# Design review: a minibinder against pyrrolidone-carboxylate peptidase

The starting design was a 90-residue minibinder that laid its third and fourth helices across strands and loops of pyrrolidone-carboxylate peptidase from *Coprothermobacter proteolyticus*. All structures and mutation effects here came from computation, not experiment.

Target sequence: MSRILLTGFEPFGGEKVNPSELAVKQLEGKTIAGLEVVAGVLPVVTVKCIDEAVKLIEKYEPVAVLNVGQAGGRVELSIEKVAINVKDYRIPDNEGNQIRYAPVVEGGPDAYFATIPVEKIADSLVEKVIPASVSYTAGTYCCNEVFYGVSHYLRNNKPGVLNGFIHIPFILEQAAGAKPPRASMPLEVIVKGLEIAVEVVAEGLEK

Starting design: GIEDLFNEIIELQEKVVGDTNSKEFKEFLKELKEEGLDEETIEFAREVAKQAYERAAEEETLEEKKEAAKKGYRILLIYVRAYKKRVAAR

Backbone model:
Amino acid sequence: MSRILLTGFEPFGGEKVNPSELAVKQLEGKTIAGLEVVAGVLPVVTVKCIDEAVKLIEKYEPVAVLNVGQAGGRVELSIEKVAINVKDYRIPDNEGNQIRYAPVVEGGPDAYFATIPVEKIADSLVEKVIPASVSYTAGTYCCNEVFYGVSHYLRNNKPGVLNGFIHIPFILEQAAGAKPPRASMPLEVIVKGLEIAVEVVAEGLEK
Amino acid sequence: GIEDLFNEIIELQEKVVGDTNSKEFKEFLKELKEEGLDEETIEFAREVAKQAYERAAEEETLEEKKEAAKKGYRILLIYVRAYKKRVAAR
Repeated sequence: MSRILLTGFEPFGGEKVNPSELAVKQLEGKTIAGLEVVAGVLPVVTVKCIDEAVKLIEKYEPVAVLNVGQAGGRVELSIEKVAINVKDYRIPDNEGNQIRYAPVVEGGPDAYFATIPVEKIADSLVEKVIPASVSYTAGTYCCNEVFYGVSHYLRNNKPGVLNGFIHIPFILEQAAGAKPPRASMPLEVIVKGLEIAVEVVAEGLEK
Repeated sequence: GIEDLFNEIIELQEKVVGDTNSKEFKEFLKELKEEGLDEETIEFAREVAKQAYERAAEEETLEEKKEAAKKGYRILLIYVRAYKKRVAAR
């Protein structure tokens, strides 16, 4: 059975949870549209985040990778269009590294575009009444680093494997009682959104 | 077109930073003009610029906003160049 790899991240930035970790773990082991979901949780640490993602890809040999990360302040799922060859960390990572403007891959191209069907995913989510849009700014922190680094690895080693990134908002547990108030989405809506994203990816693979 | 994009970027710069005459900003606009953007790339650049200035506006102090905007110039040029290559390859 063909596999799709979902990645999420460990908690960071003072948060006790990361909704991306929680969401991908809820989907792990399910079969969605003929794909077996395998999952892993990445460290929020420069270089190590890519190394762990590559290990998971080599272990599971997926036909597609869907990376998931938290983006505080957003009110919807963001289907990321492009990863850029830049690290520029606004806060330290979980090991205290705070890289200031450096390439993700020395000598690599300036950008990689997602190879998952970004627009179809966003449209399908909205059609099912899940707030979502296409995003062009995945940032310059560990999420963009994984998006770029995995794209670079796949382009050079496994060019038929699809890759993409979805940013998700805070969940209700992170928002309830917060001062000032935080935008959030229920975890179950996020999980349903990721299920729909996997379905759309699976449909694109059959063509 | 391209003139509308430049006017929007100038308005964003003035709103967030309050200074459209810095050497760095003038050099950025010159580089962006020299890219020779088609209409599809102009639409992309507009969206990237809006998001970049929204991020700069989130900084607490004017000096932090200025620094974020300067980083934004480089990042926007990267996005534009990458997108332009994608369009040309169709």

On the binder's helix 3, Phe44, Glu47 and Val48 gathered around target Tyr136. On helix 4, Ile75, Ile78 and Tyr79 covered target Ile84, Tyr83 rested on target Phe113, and Lys71 formed a salt bridge with target Asp88. Each trial was built on the baseline, meaning the best design up to that point.

## Trial 1: T41E/R86E

Binder Thr41, on helix 3, had no stable target contact, while Arg86, on helix 4, lay against target Phe113 near the like-charged target Lys81. The variant was predicted to bind about as well as the baseline and was not kept.

Glu41 stayed out of the interface, and Glu86 retained the ring contact. Removing the apparent repulsion brought no net benefit in this pair.

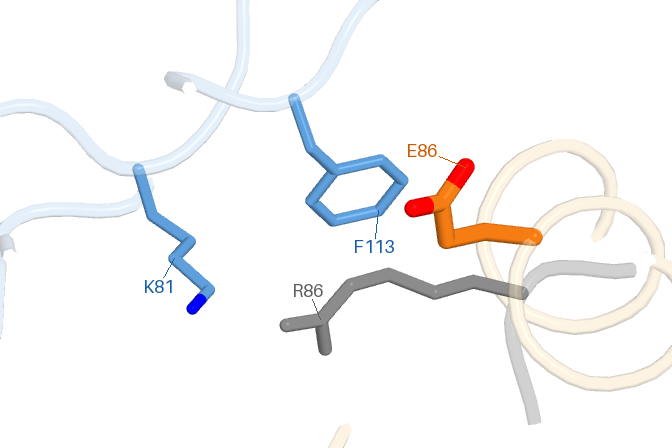
R86E beside target Lys81 and Phe113, with the old side chain gray, the new one orange and target residues blue. Dashes in these pictures mark polar contacts in a single prediction; the text counts only contacts that most of the models share.

## Trial 2: R74S

Binder Arg74, on helix 4, leaned on target Tyr101 and hydrogen-bonded to it. Placed in the baseline, R74S left predicted binding where it was and was set aside.

Serine only grazed the tyrosine, which suggested that the original contact contributed little.

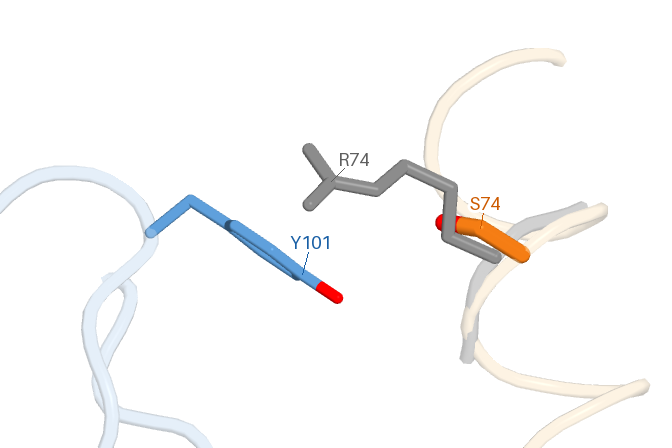
R74S beside target Tyr101.

## Trial 3: Q51Y

Binder Gln51, on helix 3, made a hydrogen bond to target Thr137. Modelled against the target, Q51Y showed essentially no change in affinity, so glutamine stayed.

Tyrosine lay against target Thr137 and Gly139 and bonded to the backbone of target Thr140. Binder Tyr79 lost its hydrogen bond to the target Tyr136 backbone, so gains and losses may have cancelled.

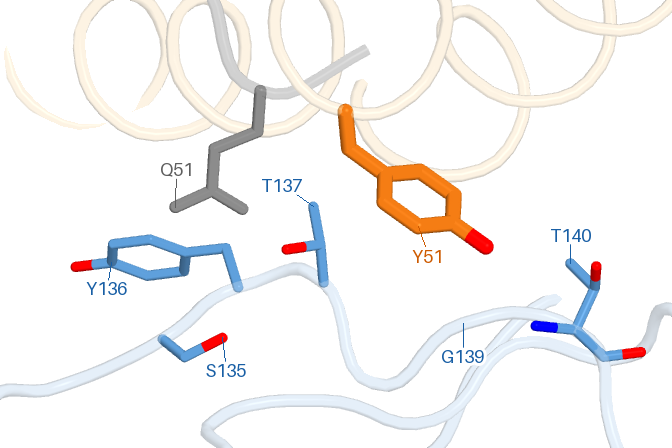
Q51Y among target Ser135, Tyr136, Thr137, Gly139 and Thr140.

## Trial 4: R86H

Binder Arg86, next to target Phe113 and Lys81, was now mutated alone. The change seemed to do nothing for predicted binding and was not adopted.

Histidine still touched target Phe113 and removed the like-charge pairing. The salt bridge to target Asp88 passed from binder Lys71 to binder Arg55, possibly an even exchange.

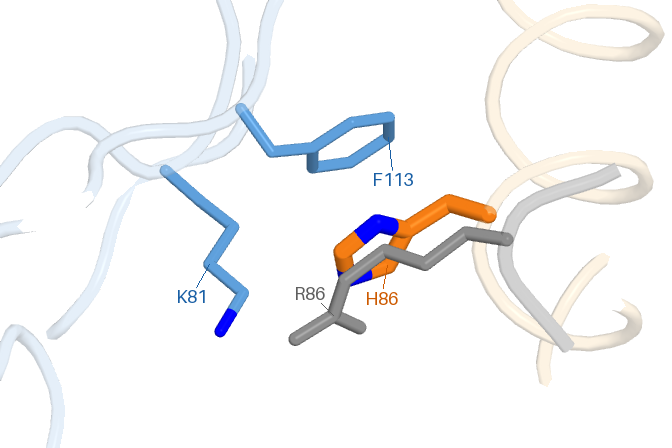
R86H beside target Lys81 and Phe113.

## Trial 5: R55S

Binder Arg55, on helix 3, sat close to another positive side chain, target Arg74. R55S versus the baseline was computed to be about equivalent, and the baseline stood.

Serine made no lasting target contact. Any relief of repulsion may have been offset elsewhere, as binder Lys71 lost its salt bridge.

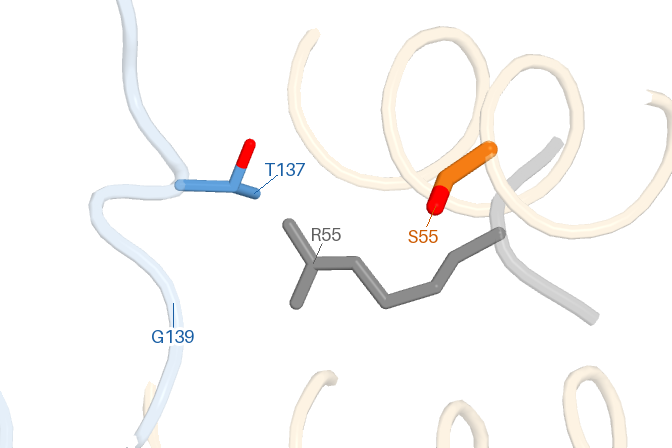
R55S near target Thr137 and Gly139.

## Trial 6: I78L

Binder Ile78, on helix 4, contacted target Ile84 and Asp110. I'd call I78L neutral for predicted binding, and it was not carried forward.

Leucine reached the same partners, suggesting that the site tolerated different branching in an aliphatic side chain of equal size.

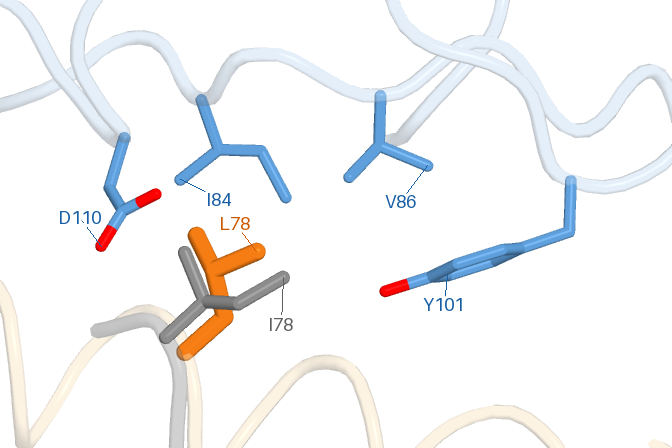
I78L among target Ile84, Val86, Tyr101 and Asp110.

## Trial 7: Q51E/Y79I

Binder Gln51 hydrogen-bonded to target Thr137, while binder Tyr79 covered target Val82 and Ile84 and bonded to the target Tyr136 backbone. The Q51E/Y79I variant was predicted to bind far more avidly and became the baseline.

Glu51 formed hydrogen bonds with target Ser135, Thr137 and the Tyr136 backbone, and Ile79 kept both hydrophobic contacts. A carboxylate accepts hydrogen bonds well from hydroxyls and backbone amides, and the smaller isoleucine may have given it room. Neither mutation was tried alone, so the credit belonged to the pair.

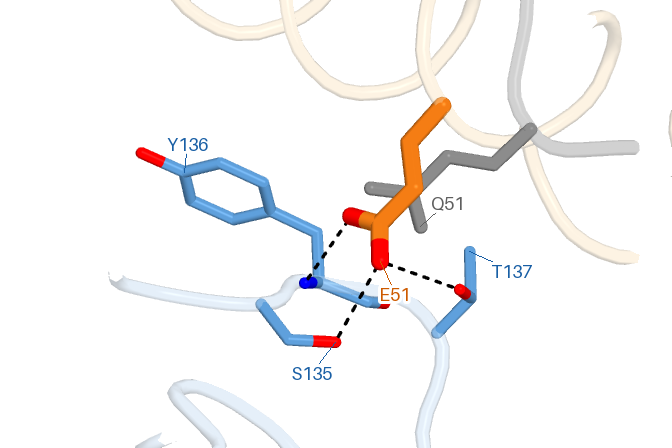
Q51E beside target Ser135, Tyr136 and Thr137.

## Trial 8: I78F/Y83M

On the binder's helix 4, Ile78 touched target Ile84 and Asp110, and Tyr83 met target Phe113. Placed in the baseline, I78F/Y83M shifted predicted binding sharply for the worse and was dropped.

Phe78 added contacts with target Asn85 and Val86, and Met83 stayed on target Phe113. However, binder Lys71 lost its packing and backbone hydrogen bond with target Asp88, and binder Glu59 lost a salt bridge to target Arg90. The bulkier Phe78 may have displaced the binder, or the ring at position 83 may have been missed.

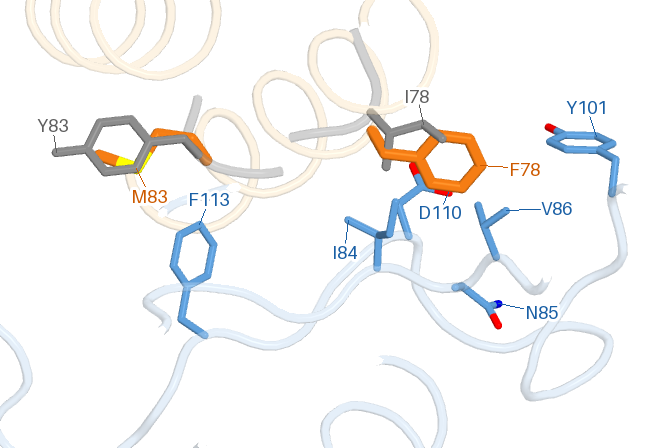
I78F/Y83M among target Ile84, Asn85, Val86, Tyr101, Asp110 and Phe113.

## Trial 9: E47I/R55E

Binder Glu47 lay against target Tyr136. In this baseline, binder Arg55 touched target Arg74 and hydrogen-bonded to target Thr137. The variant showed a large loss in computed affinity and was rejected.

Ile47 kept the tyrosine contact, while Glu55 kept the hydrogen bond and gained a salt bridge to target Arg74. Binder Glu51, however, no longer packed against target Ser135. A second acid one helical turn away might have disturbed it, although E47I could also have been responsible.

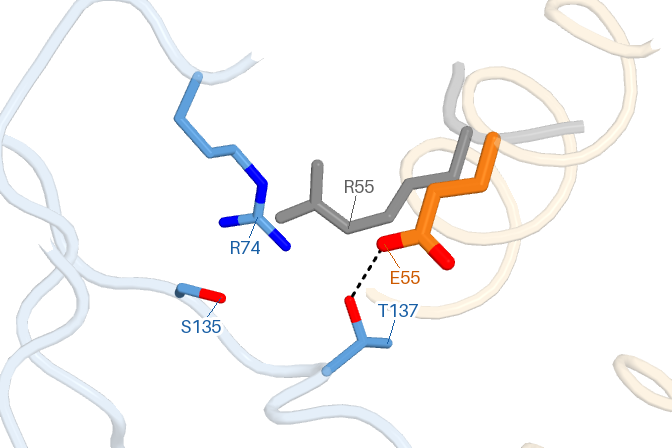
R55E near target Arg74, Ser135 and Thr137.

## Trial 10: N21Q/R55D

Binder Asn21 sat in a loop without a stable target contact, and binder Arg55 met target Arg74 and Thr137. The double change seemed to hurt predicted binding and was discarded.

Gln21 remained unengaged. Asp55 bonded to target Thr137, but the bridge from binder Glu59 to target Arg90 disappeared. Both variants with an acid at position 55 fared poorly, making that charge a plausible cause, though neither isolated it.

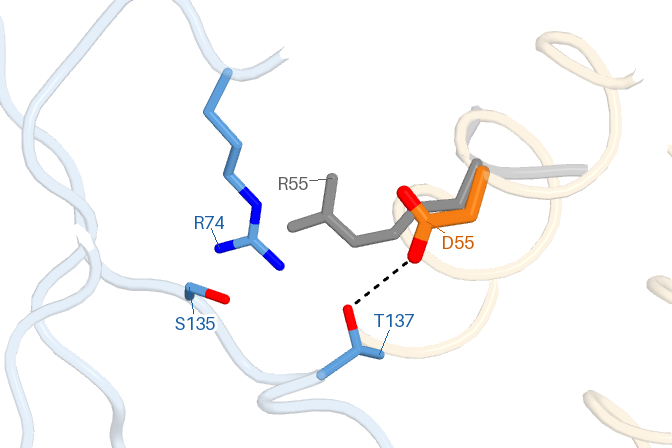
R55D near target Arg74, Ser135 and Thr137.

## Trial 11: E47K

This mutation reversed the charge of binder Glu47, which rested on target Tyr136. Against the baseline, predicted binding was slightly stronger, and E47K was carried forward.

Lysine lay on the same ring, and the contacts did not explain the small gain.

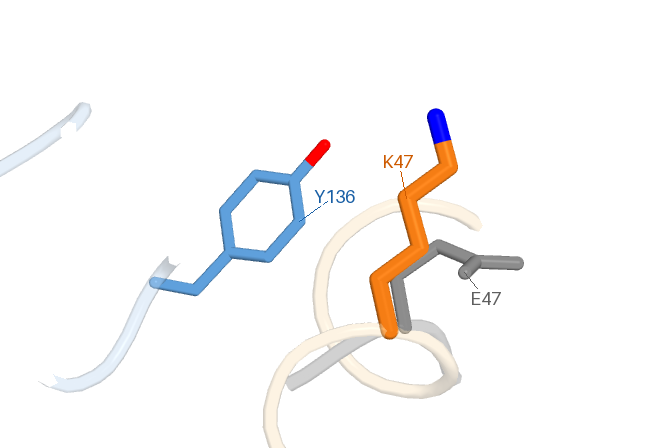
E47K beside target Tyr136.

## Trial 12: E59R/R74W

Binder Glu59, in a loop, formed a salt bridge with target Arg90, and binder Arg74 touched target Tyr101. On the prediction, I'd call the pair neutral, and the baseline was unchanged.

Trp74 contacted target Val86 and Tyr101 and hydrogen-bonded to the latter, while Arg59 faced a like charge in target Arg90. Added packing may have balanced the lost bridge, or both effects may have been small.

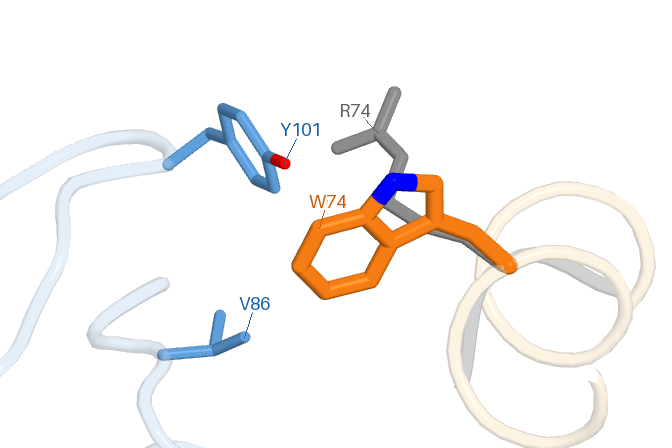
R74W beside target Val86 and Tyr101.

## Trial 13: A52L

Binder Ala52, on helix 3, scarcely reached target Thr137. The A52L variant was expected to bind slightly more avidly and became the baseline.

Leucine settled against that threonine with no other contact changes, so it probably filled a small gap.

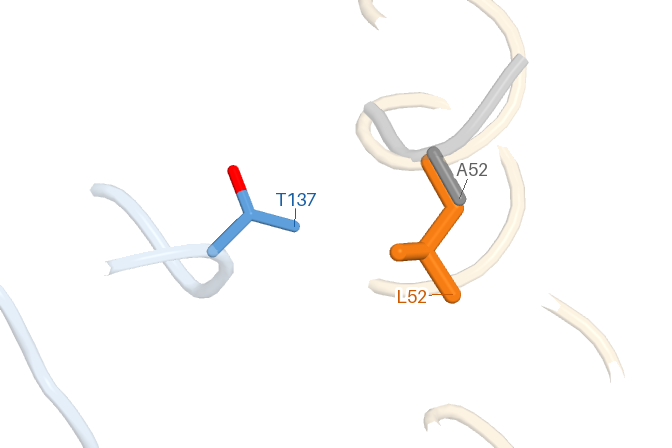
A52L beside target Thr137.

## Trial 14: E60P/R86Y

Binder Glu60, in a loop, had no persistent target partner, and binder Arg86 still lay on target Phe113 near target Lys81. E60P/R86Y left modelled binding about where it was and was not retained.

Pro60 did not engage the target either. Tyr86 kept the contact with target Phe113, as had every residue tried there, which may explain the position's tolerance.

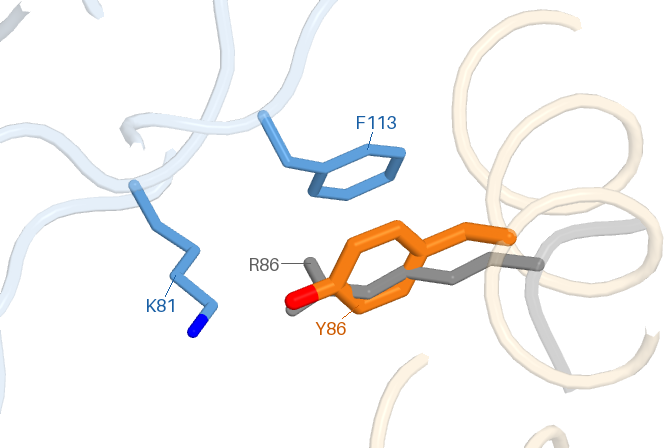
R86Y beside target Lys81 and Phe113.

## The best design and what the target wants

The best design carried E47K/Q51E/A52L/Y79I. It was predicted to bind far better than the start, and its interface was modelled with confidence.

Final design: GIEDLFNEIIELQEKVVGDTNSKEFKEFLKELKEEGLDEETIEFARKVAKELYERAAEEETLEEKKEAAKKGYRILLIIVRAYKKRVAAR

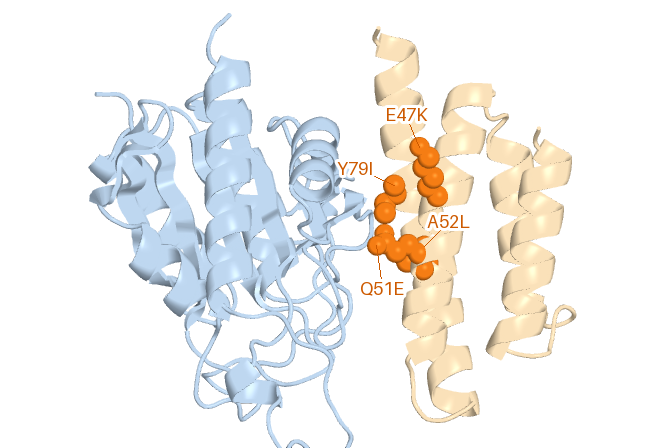
The final complex, with the target pale blue, the binder pale orange and the E47K/Q51E/A52L/Y79I side chains as orange spheres.

Above all, the predictions favored binder Glu51, hydrogen-bonded to the target's Ser135–Thr137 stretch, together with a compact hydrophobic Ile79 over target Val82 and Ile84. Binder Lys47 on target Tyr136 and binder Leu52 on target Thr137 each added a little.

Around these, the favored design kept aliphatic Ile75 and Ile78 on target Ile84, aromatic Phe44 and Tyr83 on target Phe113, Val48 on target Tyr136, and Lys71 paired with target Asp88. Of those binder positions, only 78 and 83 were varied. Binder positions 74 and 86 accepted quite different side chains.

The predictions disfavored Phe78 combined with Met83, as well as both double mutants with an acid at binder position 55. No variant that removed a like-charge pairing at binder position 55 or 86 improved predicted binding, and extra contacts alone were an unreliable guide.